# Minibinder against a NUDIX domain-containing protein (Ignavibacteria bacterium)

Target, the NUDIX domain-containing protein: MPEIVSKIAEVFIYRKNNEKIEYLLLKRSEDEVYPGIWSIAGGKIKANETAFQTAYREMREETGLNAIHFYAVDTVNVFYEVSDDMFHLTPVFLAETDDTDVVLSDEHTEFKWAEYEEAYEDIHWSAWKKNLKVIEKTLKNENLFRTLKRIDIQII

Starting binder, 68 residues: QRRLNFREIVMEMVAKFKENGGRLSEDDMAFYIQQFQEDVDDGLVADDNKETFAMVVQQIQQQQEQQQ

Predicted structure:
Amino acid sequence: MPEIVSKIAEVFIYRKNNEKIEYLLLKRSEDEVYPGIWSIAGGKIKANETAFQTAYREMREETGLNAIHFYAVDTVNVFYEVSDDMFHLTPVFLAETDDTDVVLSDEHTEFKWAEYEEAYEDIHWSAWKKNLKVIEKTLKNENLFRTLKRIDIQII
Amino acid sequence: QRRLNFREIVMEMVAKFKENGGRLSEDDMAFYIQQFQEDVDDGLVADDNKETFAMVVQQIQQQQEQQQ
């Protein structure tokens, strides 16, 4: 019987700059798996954390940024992996920041703020591209925006 | 009478599939498809989530066929 697992939490980080939405991309260090790719913040869910606690902790650790709004996105990546006989569900989070100073951890060597088209082109995995597309549409459509579930930062 | 959002629909479908020994009944499948369609009709589902839903349905159906 397939198990259901969530091993990773991911967070897309954006800012508003003169009414434009810009997404934060992070370039992975040469010491990491898949070195040099453009990625998003995230990491393994710790046994004593919820997925949203992991997502926010990883955001702060990897970028030094704090969110002014933090959301669960009404989407989920689901795939069945033959090698482990598991359904993998990856929750997706979204953070708005107004901080200007990114301070990278050792996991990344570069960062950039990119509008949708550049961010979509540059992030590495097709699953990330799909999630970014959902997020972009969500931020620009009032009905979809209402599907975001706000998470109170104080409970994180 | 709880209204399910897209993420809840997917998670409950997969949970029921596991609960039922790697099966999702025709009645349960119809229920989740209807919940999904209601969200689509109300403009609450991004287009890429429509593709994700179709893939989840397909994955469940393929797993059930392998058990036959």

Every structure and every outcome on this page is computed: each verdict is a prediction drawn from a modelled interface, and nothing here has been measured.

## 1. D48W

The first swap, D48W, is in the binder's helix 3. It replaces a small, negatively charged side chain with a large aromatic one. The starting binder has no reliable modelled placement on the target, so what D48 touches is unknown.

Under D48W, the interface with the target is predicted to become neither stronger nor weaker. The template keeps D48. W48 has no dependable placement either, so the contacts can't explain the result. In general, tryptophan offers a broad nonpolar surface but gives up the negative charge that an aspartate could present to a lysine.

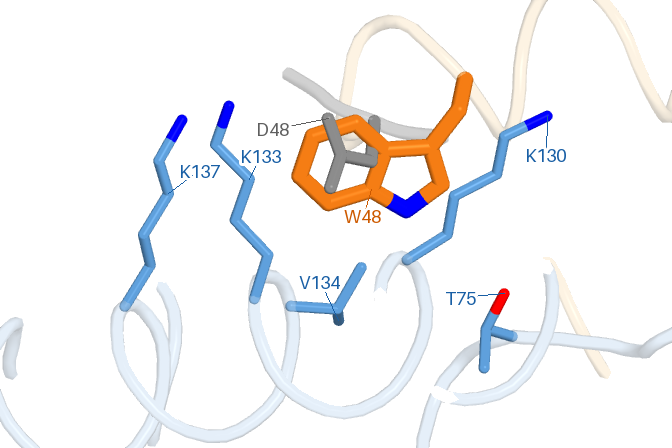
Close-up of D48W, with the old side chain in gray, the new one in orange and the target's T75, K130, K133, V134 and K137 in blue. Dashes in these pictures mark polar contacts in a single prediction; the text follows the consensus of the predictions, so the two can differ.

## 2. E8D + K18P

Both swaps in this variant are in the binder's helix 1. E8D keeps the negative charge but shortens the side chain. K18P removes a long, positively charged side chain and puts a proline in its place. The contacts of E8 and K18 are not known, because the template still lacks a trustworthy placement.

Here's my read on E8D + K18P: probably a loss in predicted affinity. The template keeps E8 and K18. Neither new residue has a reliable contact to examine. Proline fits poorly inside a helix because its backbone nitrogen has no hydrogen to share, so K18P may contribute to the loss, but the two swaps come together and can't be separated.

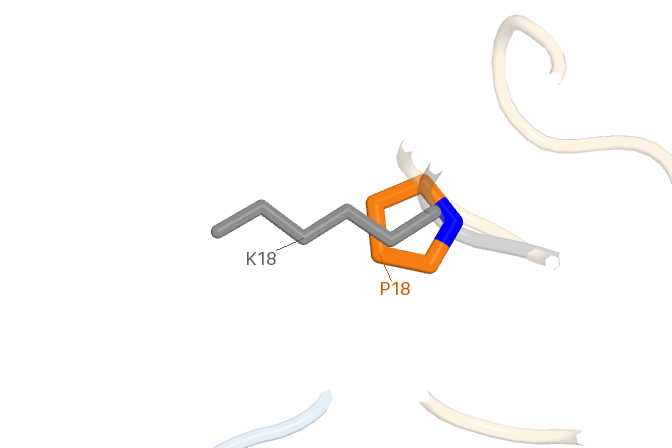
Close-up of K18P, with the old binder laid onto the new pose and no target residue near enough to be drawn.

## 3. G22H + G43N

This variant changes two glycines in the binder's loops. G22H adds an aromatic ring that can also hydrogen-bond, and G43N adds a small polar side chain. Glycine has no side chain, so only its backbone could meet the target, and the model doesn't place either position with confidence.

The G22H + G43N form of the binder is predicted to grip the target just as tightly. The template keeps both glycines. H22 and N43 also lack a dependable placement, so there are no contacts from which to draw a reason. Swapping glycine can cost a loop some flexibility, but no such cost shows in this prediction.

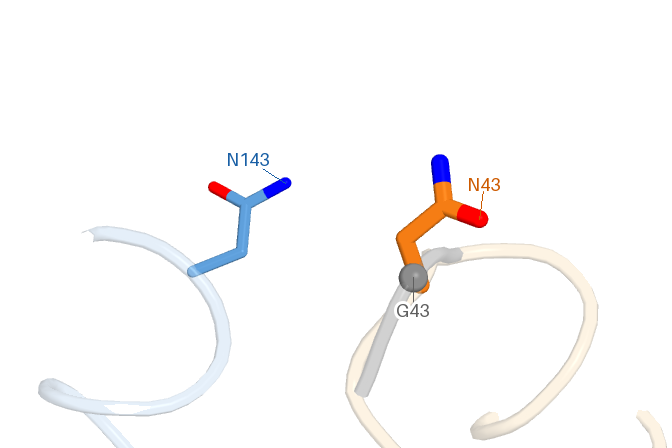
Close-up of G43N, with the target's N143 drawn.

## 4. L44M

L44 is in the loop that leads into the binder's helix 3. L44M exchanges one nonpolar side chain for another of similar size, longer and more flexible. What L44 touches in the template is not reliably known.

Following L44M, the binder–target complex is predicted to show unchanged binding. The template keeps L44. M44 does have a modelled position, against the target's helix residues N143 and T147. The likely reason for the level result is that the two side chains are alike in size and polarity, so the swap changes little.

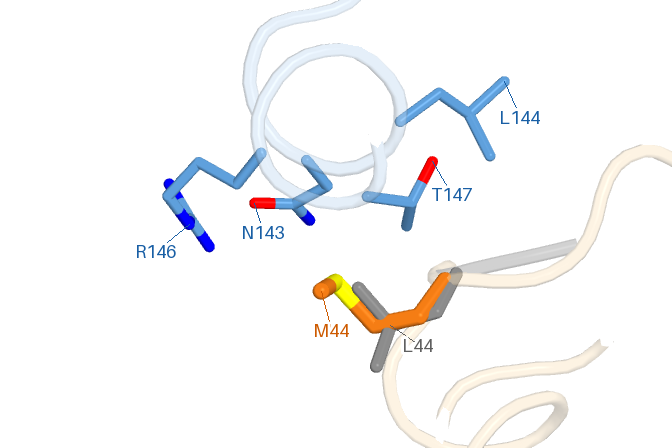
Close-up of L44M, with the target's N143, L144, R146 and T147 drawn.

## 5. Q59I

Q59 is in the binder's helix 3. Q59I replaces a polar side chain with a branched, purely nonpolar one. The template gives no confident account of what Q59 touches.

Under Q59I, the interface with the target is predicted to become stronger. I59 is carried forward into the template. The new side chain rests against F87, an aromatic residue on one of the target's strands. A nonpolar side chain suits that neighbor better than glutamine, whose amide prefers water or a hydrogen-bonding partner, and this is the probable source of the gain.

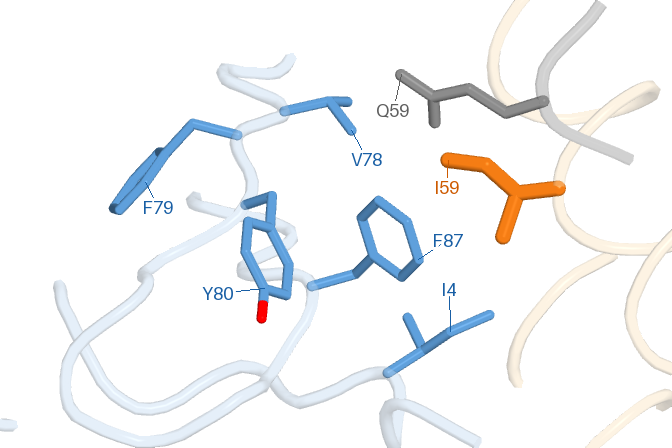
Close-up of Q59I, with the target's I4, V78, F79, Y80 and F87 drawn.

## 6. F6T

F6 is at the start of the binder's helix 1. Its backbone hydrogen-bonds to the target's D74, and its ring lies against D74 and T75, both in a target loop. F6T swaps the large aromatic ring for a small side chain with a hydroxyl.

Here's my read on F6T: probably no real difference in predicted affinity. The template keeps F6. T6 retains the backbone hydrogen bond to D74 but loses the side-chain packing. The ring probably adds little here because its neighbors, D74 and T75, are polar and give it no greasy surface to cover.

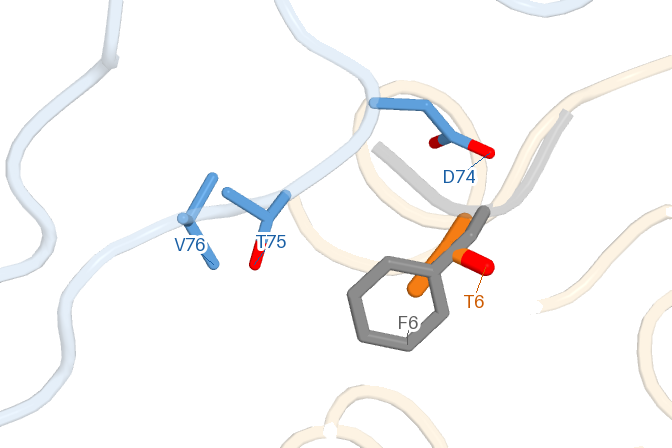
Close-up of F6T, with the target's D74, T75 and V76 drawn.

## 7. Q63I

Q63 is near the end of the binder's helix 3. It packs against the target's M1, and its side chain hydrogen-bonds to the backbone of P2. Q63I removes the amide and puts a nonpolar side chain in its place.

The Q63I form of the binder is predicted to grip the target just as tightly. The template keeps Q63. I63 still packs against M1 and adds contact with I4, but the hydrogen bond to P2 is gone. The likely reading is an even trade, with nonpolar contact gained and a polar one lost.

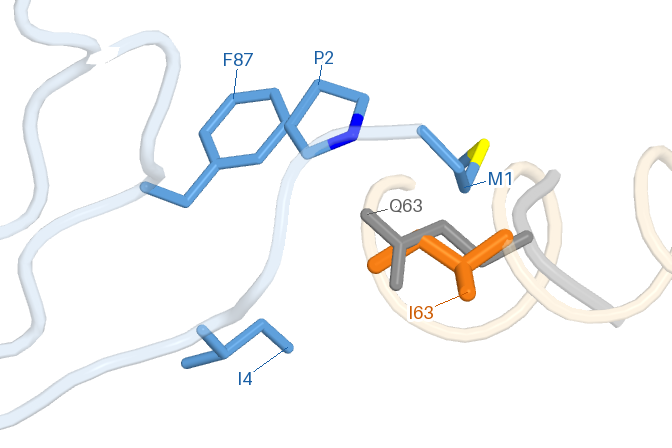
Close-up of Q63I, with the target's M1, P2, I4 and F87 drawn.

## 8. R7A

R7 is in the first turn of the binder's helix 1. Its backbone hydrogen-bonds to the target's D74, and the residue also packs against D74. R7A cuts a long, positively charged side chain down to a single methyl group.

Following R7A, the binder–target complex is predicted to show improved binding. A7 is carried forward into the template. The listed contacts are the same as before: the backbone hydrogen bond and the packing on D74 both remain. They don't explain the gain. They do show that arginine's charge was not forming a salt bridge with D74 in the model, so trimming it costs no such bond.

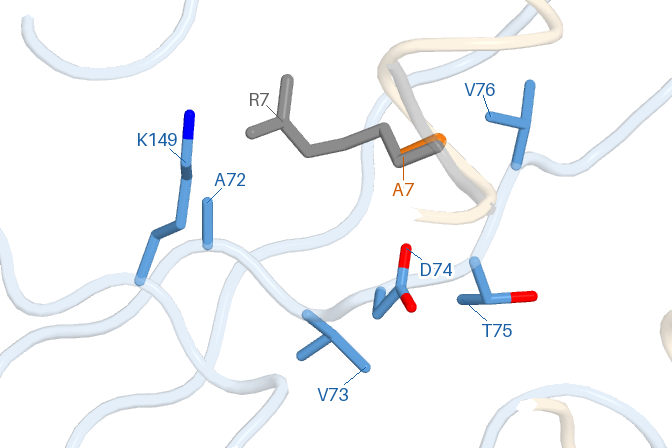
Close-up of R7A, with the target's A72, V73, D74, T75, V76 and K149 drawn.

## 9. A7S + M55L

A7S adds a hydroxyl at the start of helix 1, where A7 packs on the target's D74 and hydrogen-bonds to it through its backbone. M55L, in helix 3, exchanges one nonpolar side chain for another; M55 packs on the target's strand residue V78.

Under A7S + M55L, the interface with the target is predicted to become neither stronger nor weaker. The template keeps A7 and M55. S7 gains a side-chain hydrogen bond to D74, L55 still packs on V78, and the binder's D48 picks up a salt bridge with K137. The extra polar contacts bring no predicted benefit, perhaps because such bonds must first displace water.

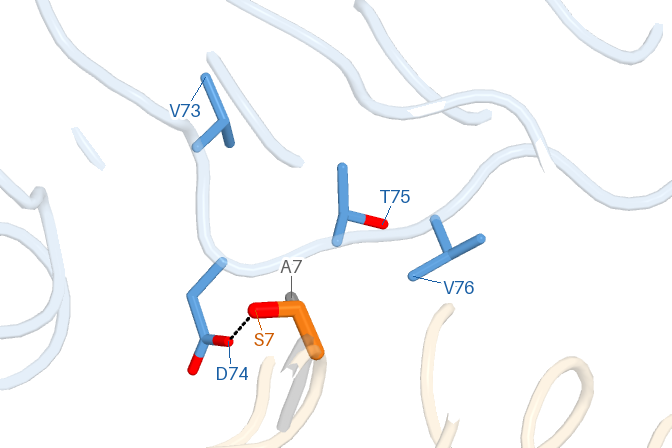
Close-up of A7S, with the target's V73, D74, T75 and V76 drawn.

## 10. D39N + D48E

D39N, in the binder's helix 2, removes a negative charge from a residue with no lasting contact with the target. D48E, in helix 3, keeps the charge and lengthens the side chain. D48 packs on the target's K130 and K133 and forms a salt bridge with K133.

Here's my read on D39N + D48E: probably a gain in predicted affinity. N39 and E48 are both carried forward. N39 still has no steady contact. E48 keeps the old ones and adds packing on V134 and a salt bridge with K137. A longer acid reaching a second lysine is a plausible reason, though the pair was not tested apart.

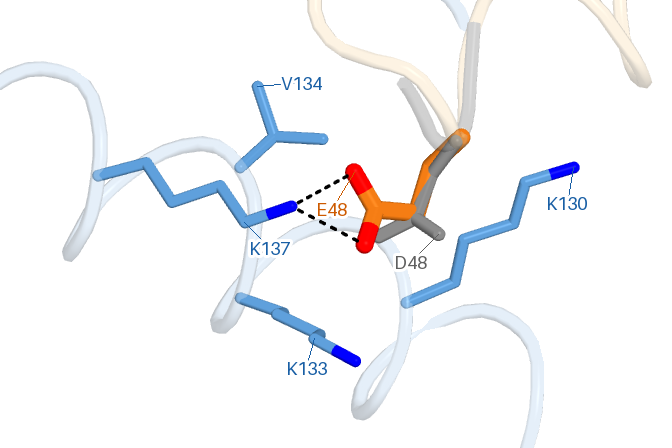
Close-up of D48E, with the target's K130, K133, V134 and K137 drawn.

## 11. M55N

M55 is in the binder's helix 3 and packs on the target's V78. M55N replaces this long nonpolar side chain with a shorter, polar one.

The M55N form of the binder is predicted to grip the target just as tightly. The template keeps M55. N55 makes no steady contact with the target, so the packing on V78 is lost, while the binder's M11 gains contact with P91. That new nonpolar contact may offset the lost one. Either way, M55 appears to be a minor contributor in the model.

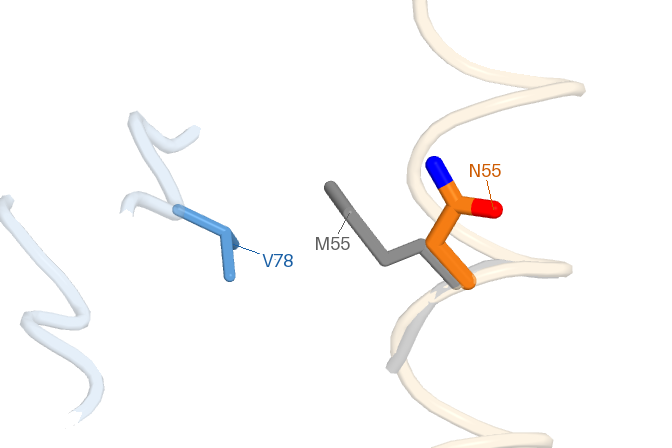
Close-up of M55N, with the target's V78 drawn.

## 12. Q63M

In the current template, Q63 packs on both M1 and I4 of the target, and its side chain hydrogen-bonds to the backbone of P2. Q63M keeps a long, flexible side chain but removes the amide.

Following Q63M, the binder–target complex is predicted to show impaired binding. The template keeps Q63. M63 packs on the same two residues, M1 and I4, but the hydrogen bond to P2 is gone. When Q63I lost that bond, it gained contact with I4; here Q63 already has that contact, so methionine probably gives up a polar bond without adding a new neighbor.

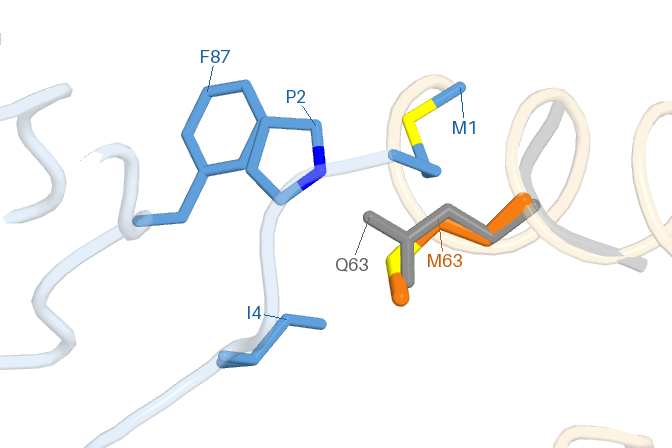
Close-up of Q63M, with the target's M1, P2, I4 and F87 drawn.

## 13. V10Y + M11Q

Both swaps are in the middle of the binder's helix 1. V10 packs on the target's V76, and M11 packs on L89. V10Y brings in a much larger aromatic ring with a hydroxyl, and M11Q replaces a nonpolar side chain with a polar amide.

Under V10Y + M11Q, the interface with the target is predicted to become much weaker. The template keeps V10 and M11. The model no longer places either residue with confidence. Tyrosine may be too bulky beside V76, and glutamine is a poor match for nonpolar L89, but the swaps come together and the blame can't be divided.

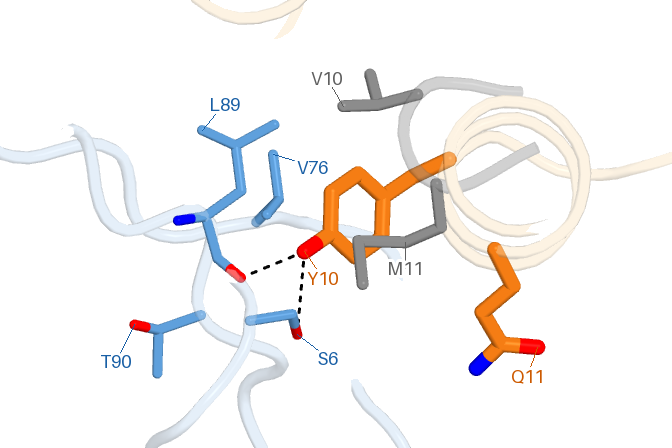
Close-up of V10Y + M11Q, with the target's S6, V76, L89 and T90 drawn.

## 14. A46P

A46 is in the loop just before the binder's helix 3 and packs on the target's V134. A46P gives a larger nonpolar side chain, one that closes back onto the backbone and stiffens it.

Here's my read on A46P: probably a large gain in predicted affinity. P46 is carried forward into the template. It packs on L144 instead of V134, and M11 in helix 1 now also touches V76. These contact changes look small beside the size of the gain. A stiffer loop that holds helix 3 in place is a possible reason, but the contacts don't prove it.

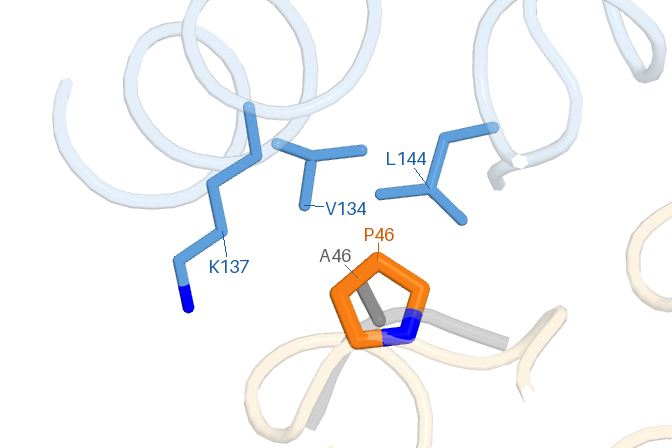
Close-up of A46P, with the target's V134, K137 and L144 drawn.

## 15. P46S

This variant returns to position 46, where P46 packs on the target's L144. P46S puts in a small, polar and more flexible residue.

The P46S form of the binder is predicted to grip the target much less tightly. The template keeps P46. S46 leaves L144 and only grazes V134. Elsewhere, E48 loses its packing on V134 and its salt bridge with K137, and N49 loses its hydrogen bond to the backbone of D74; the one gain is A7 packing on T75. Serine's small polar side chain is probably a poor replacement beside L144, and the losses reach into helix 3.

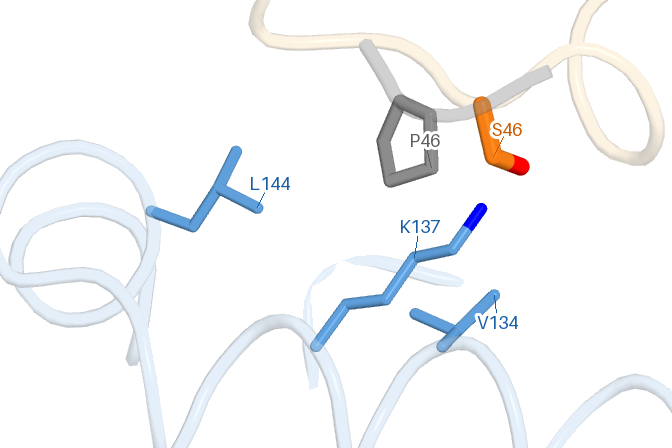
Close-up of P46S, with the target's V134, K137 and L144 drawn.

## 16. T52W

T52 is in the binder's helix 3, where it makes only marginal contact with the target's V76, V78 and K130. T52W replaces a small side chain with the largest aromatic one.

Following T52W, the binder–target complex is predicted to show severely impaired binding. The template keeps T52. W52 does pack on V76 and V78, K18 gains contact with I4, and N49 gains a hydrogen bond to K130. But N49 loses its packing on T75 and its hydrogen bond to the backbone of D74, and E48 loses V134. The likely cause is size: the ring wins its own contacts while disturbing its neighbors'.

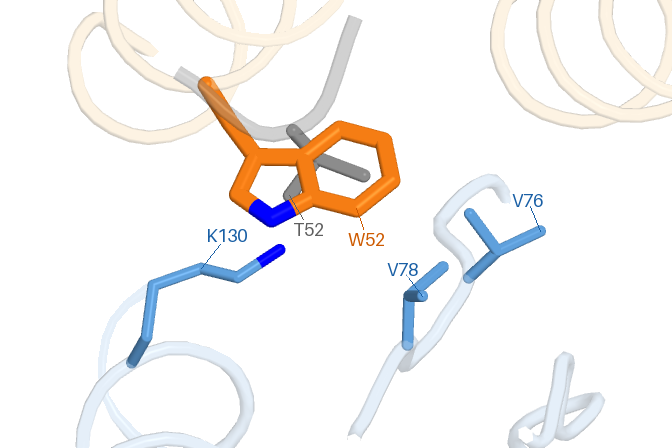
Close-up of T52W, with the target's V76, V78 and K130 drawn.

## 17. D47T

D47 is at the start of the binder's helix 3, at the very edge of contact with the target's K137. D47T removes the negative charge and leaves a small side chain with a hydroxyl.

Under D47T, the interface with the target is predicted to become neither stronger nor weaker. The template keeps D47. T47 has the same faint contact with K137. D47 forms no salt bridge in the model, so losing its charge probably costs little.

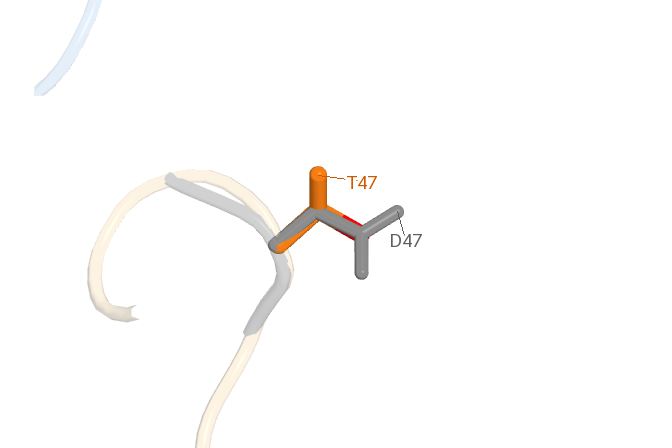
Close-up of D47T, with no target residue near enough to be drawn.

## The resulting design

The best design overall is the template carrying A7, N39, P46, E48 and I59. It is predicted to bind much better than the starting binder, and its modelled placement is now confident.

Final binder: QRRLNFAEIVMEMVAKFKENGGRLSEDDMAFYIQQFQENVDDGLVPDENKETFAMVVQIIQQQQEQQQ

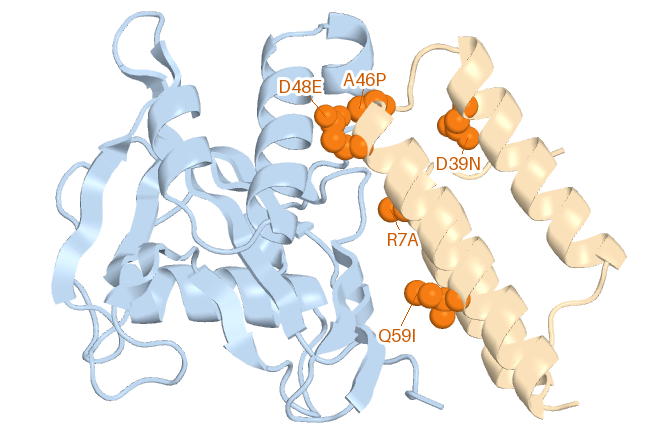
The whole final complex, with the target in pale blue, the binder in pale orange and the side chains that differ from the start as orange spheres.

## What this target wants from a binder

The predictions favor a nonpolar face on helix 1. V10, M11, V14 and F17 cover the target's I4, V76 and L89, and changing V10 and M11 together is predicted to be very costly. At the start of that helix, the backbones of F6 and A7 bond to D74. Small side chains are accepted there: alanine is favored over arginine at 7, and threonine does as well as phenylalanine at 6.

Helix 3 needs acids where the target shows lysines. E48 reaches K133 and K137, and E51 pairs with K130. Glutamate at 48 looks better than aspartate, with the caution that it arrived together with D39N. Nearby, N49 holds T75 and the backbone of D74, and its contacts suffer in both of the variants that disturb this region most. Position 52 should stay small, since tryptophan there is predicted to do great harm.

Further along helix 3, a nonpolar residue suits position 59, beside I4 and F87. Position 63 favors glutamine, which packs on M1 and bonds to the backbone of P2; isoleucine matched it in an earlier template, but methionine did not in a later one. Position 46 favors proline by a wide margin over both alanine and serine.

Some positions look forgiving: L44 accepts methionine, D47 accepts threonine, and M55 accepts asparagine even though its contact with V78 is lost. The predictions advise against bulky additions beside the valines, polar swaps on the nonpolar face and, more tentatively, proline within helix 1. They also show that a new contact is not a gain in itself: T52W adds several and is still predicted to bind much worse.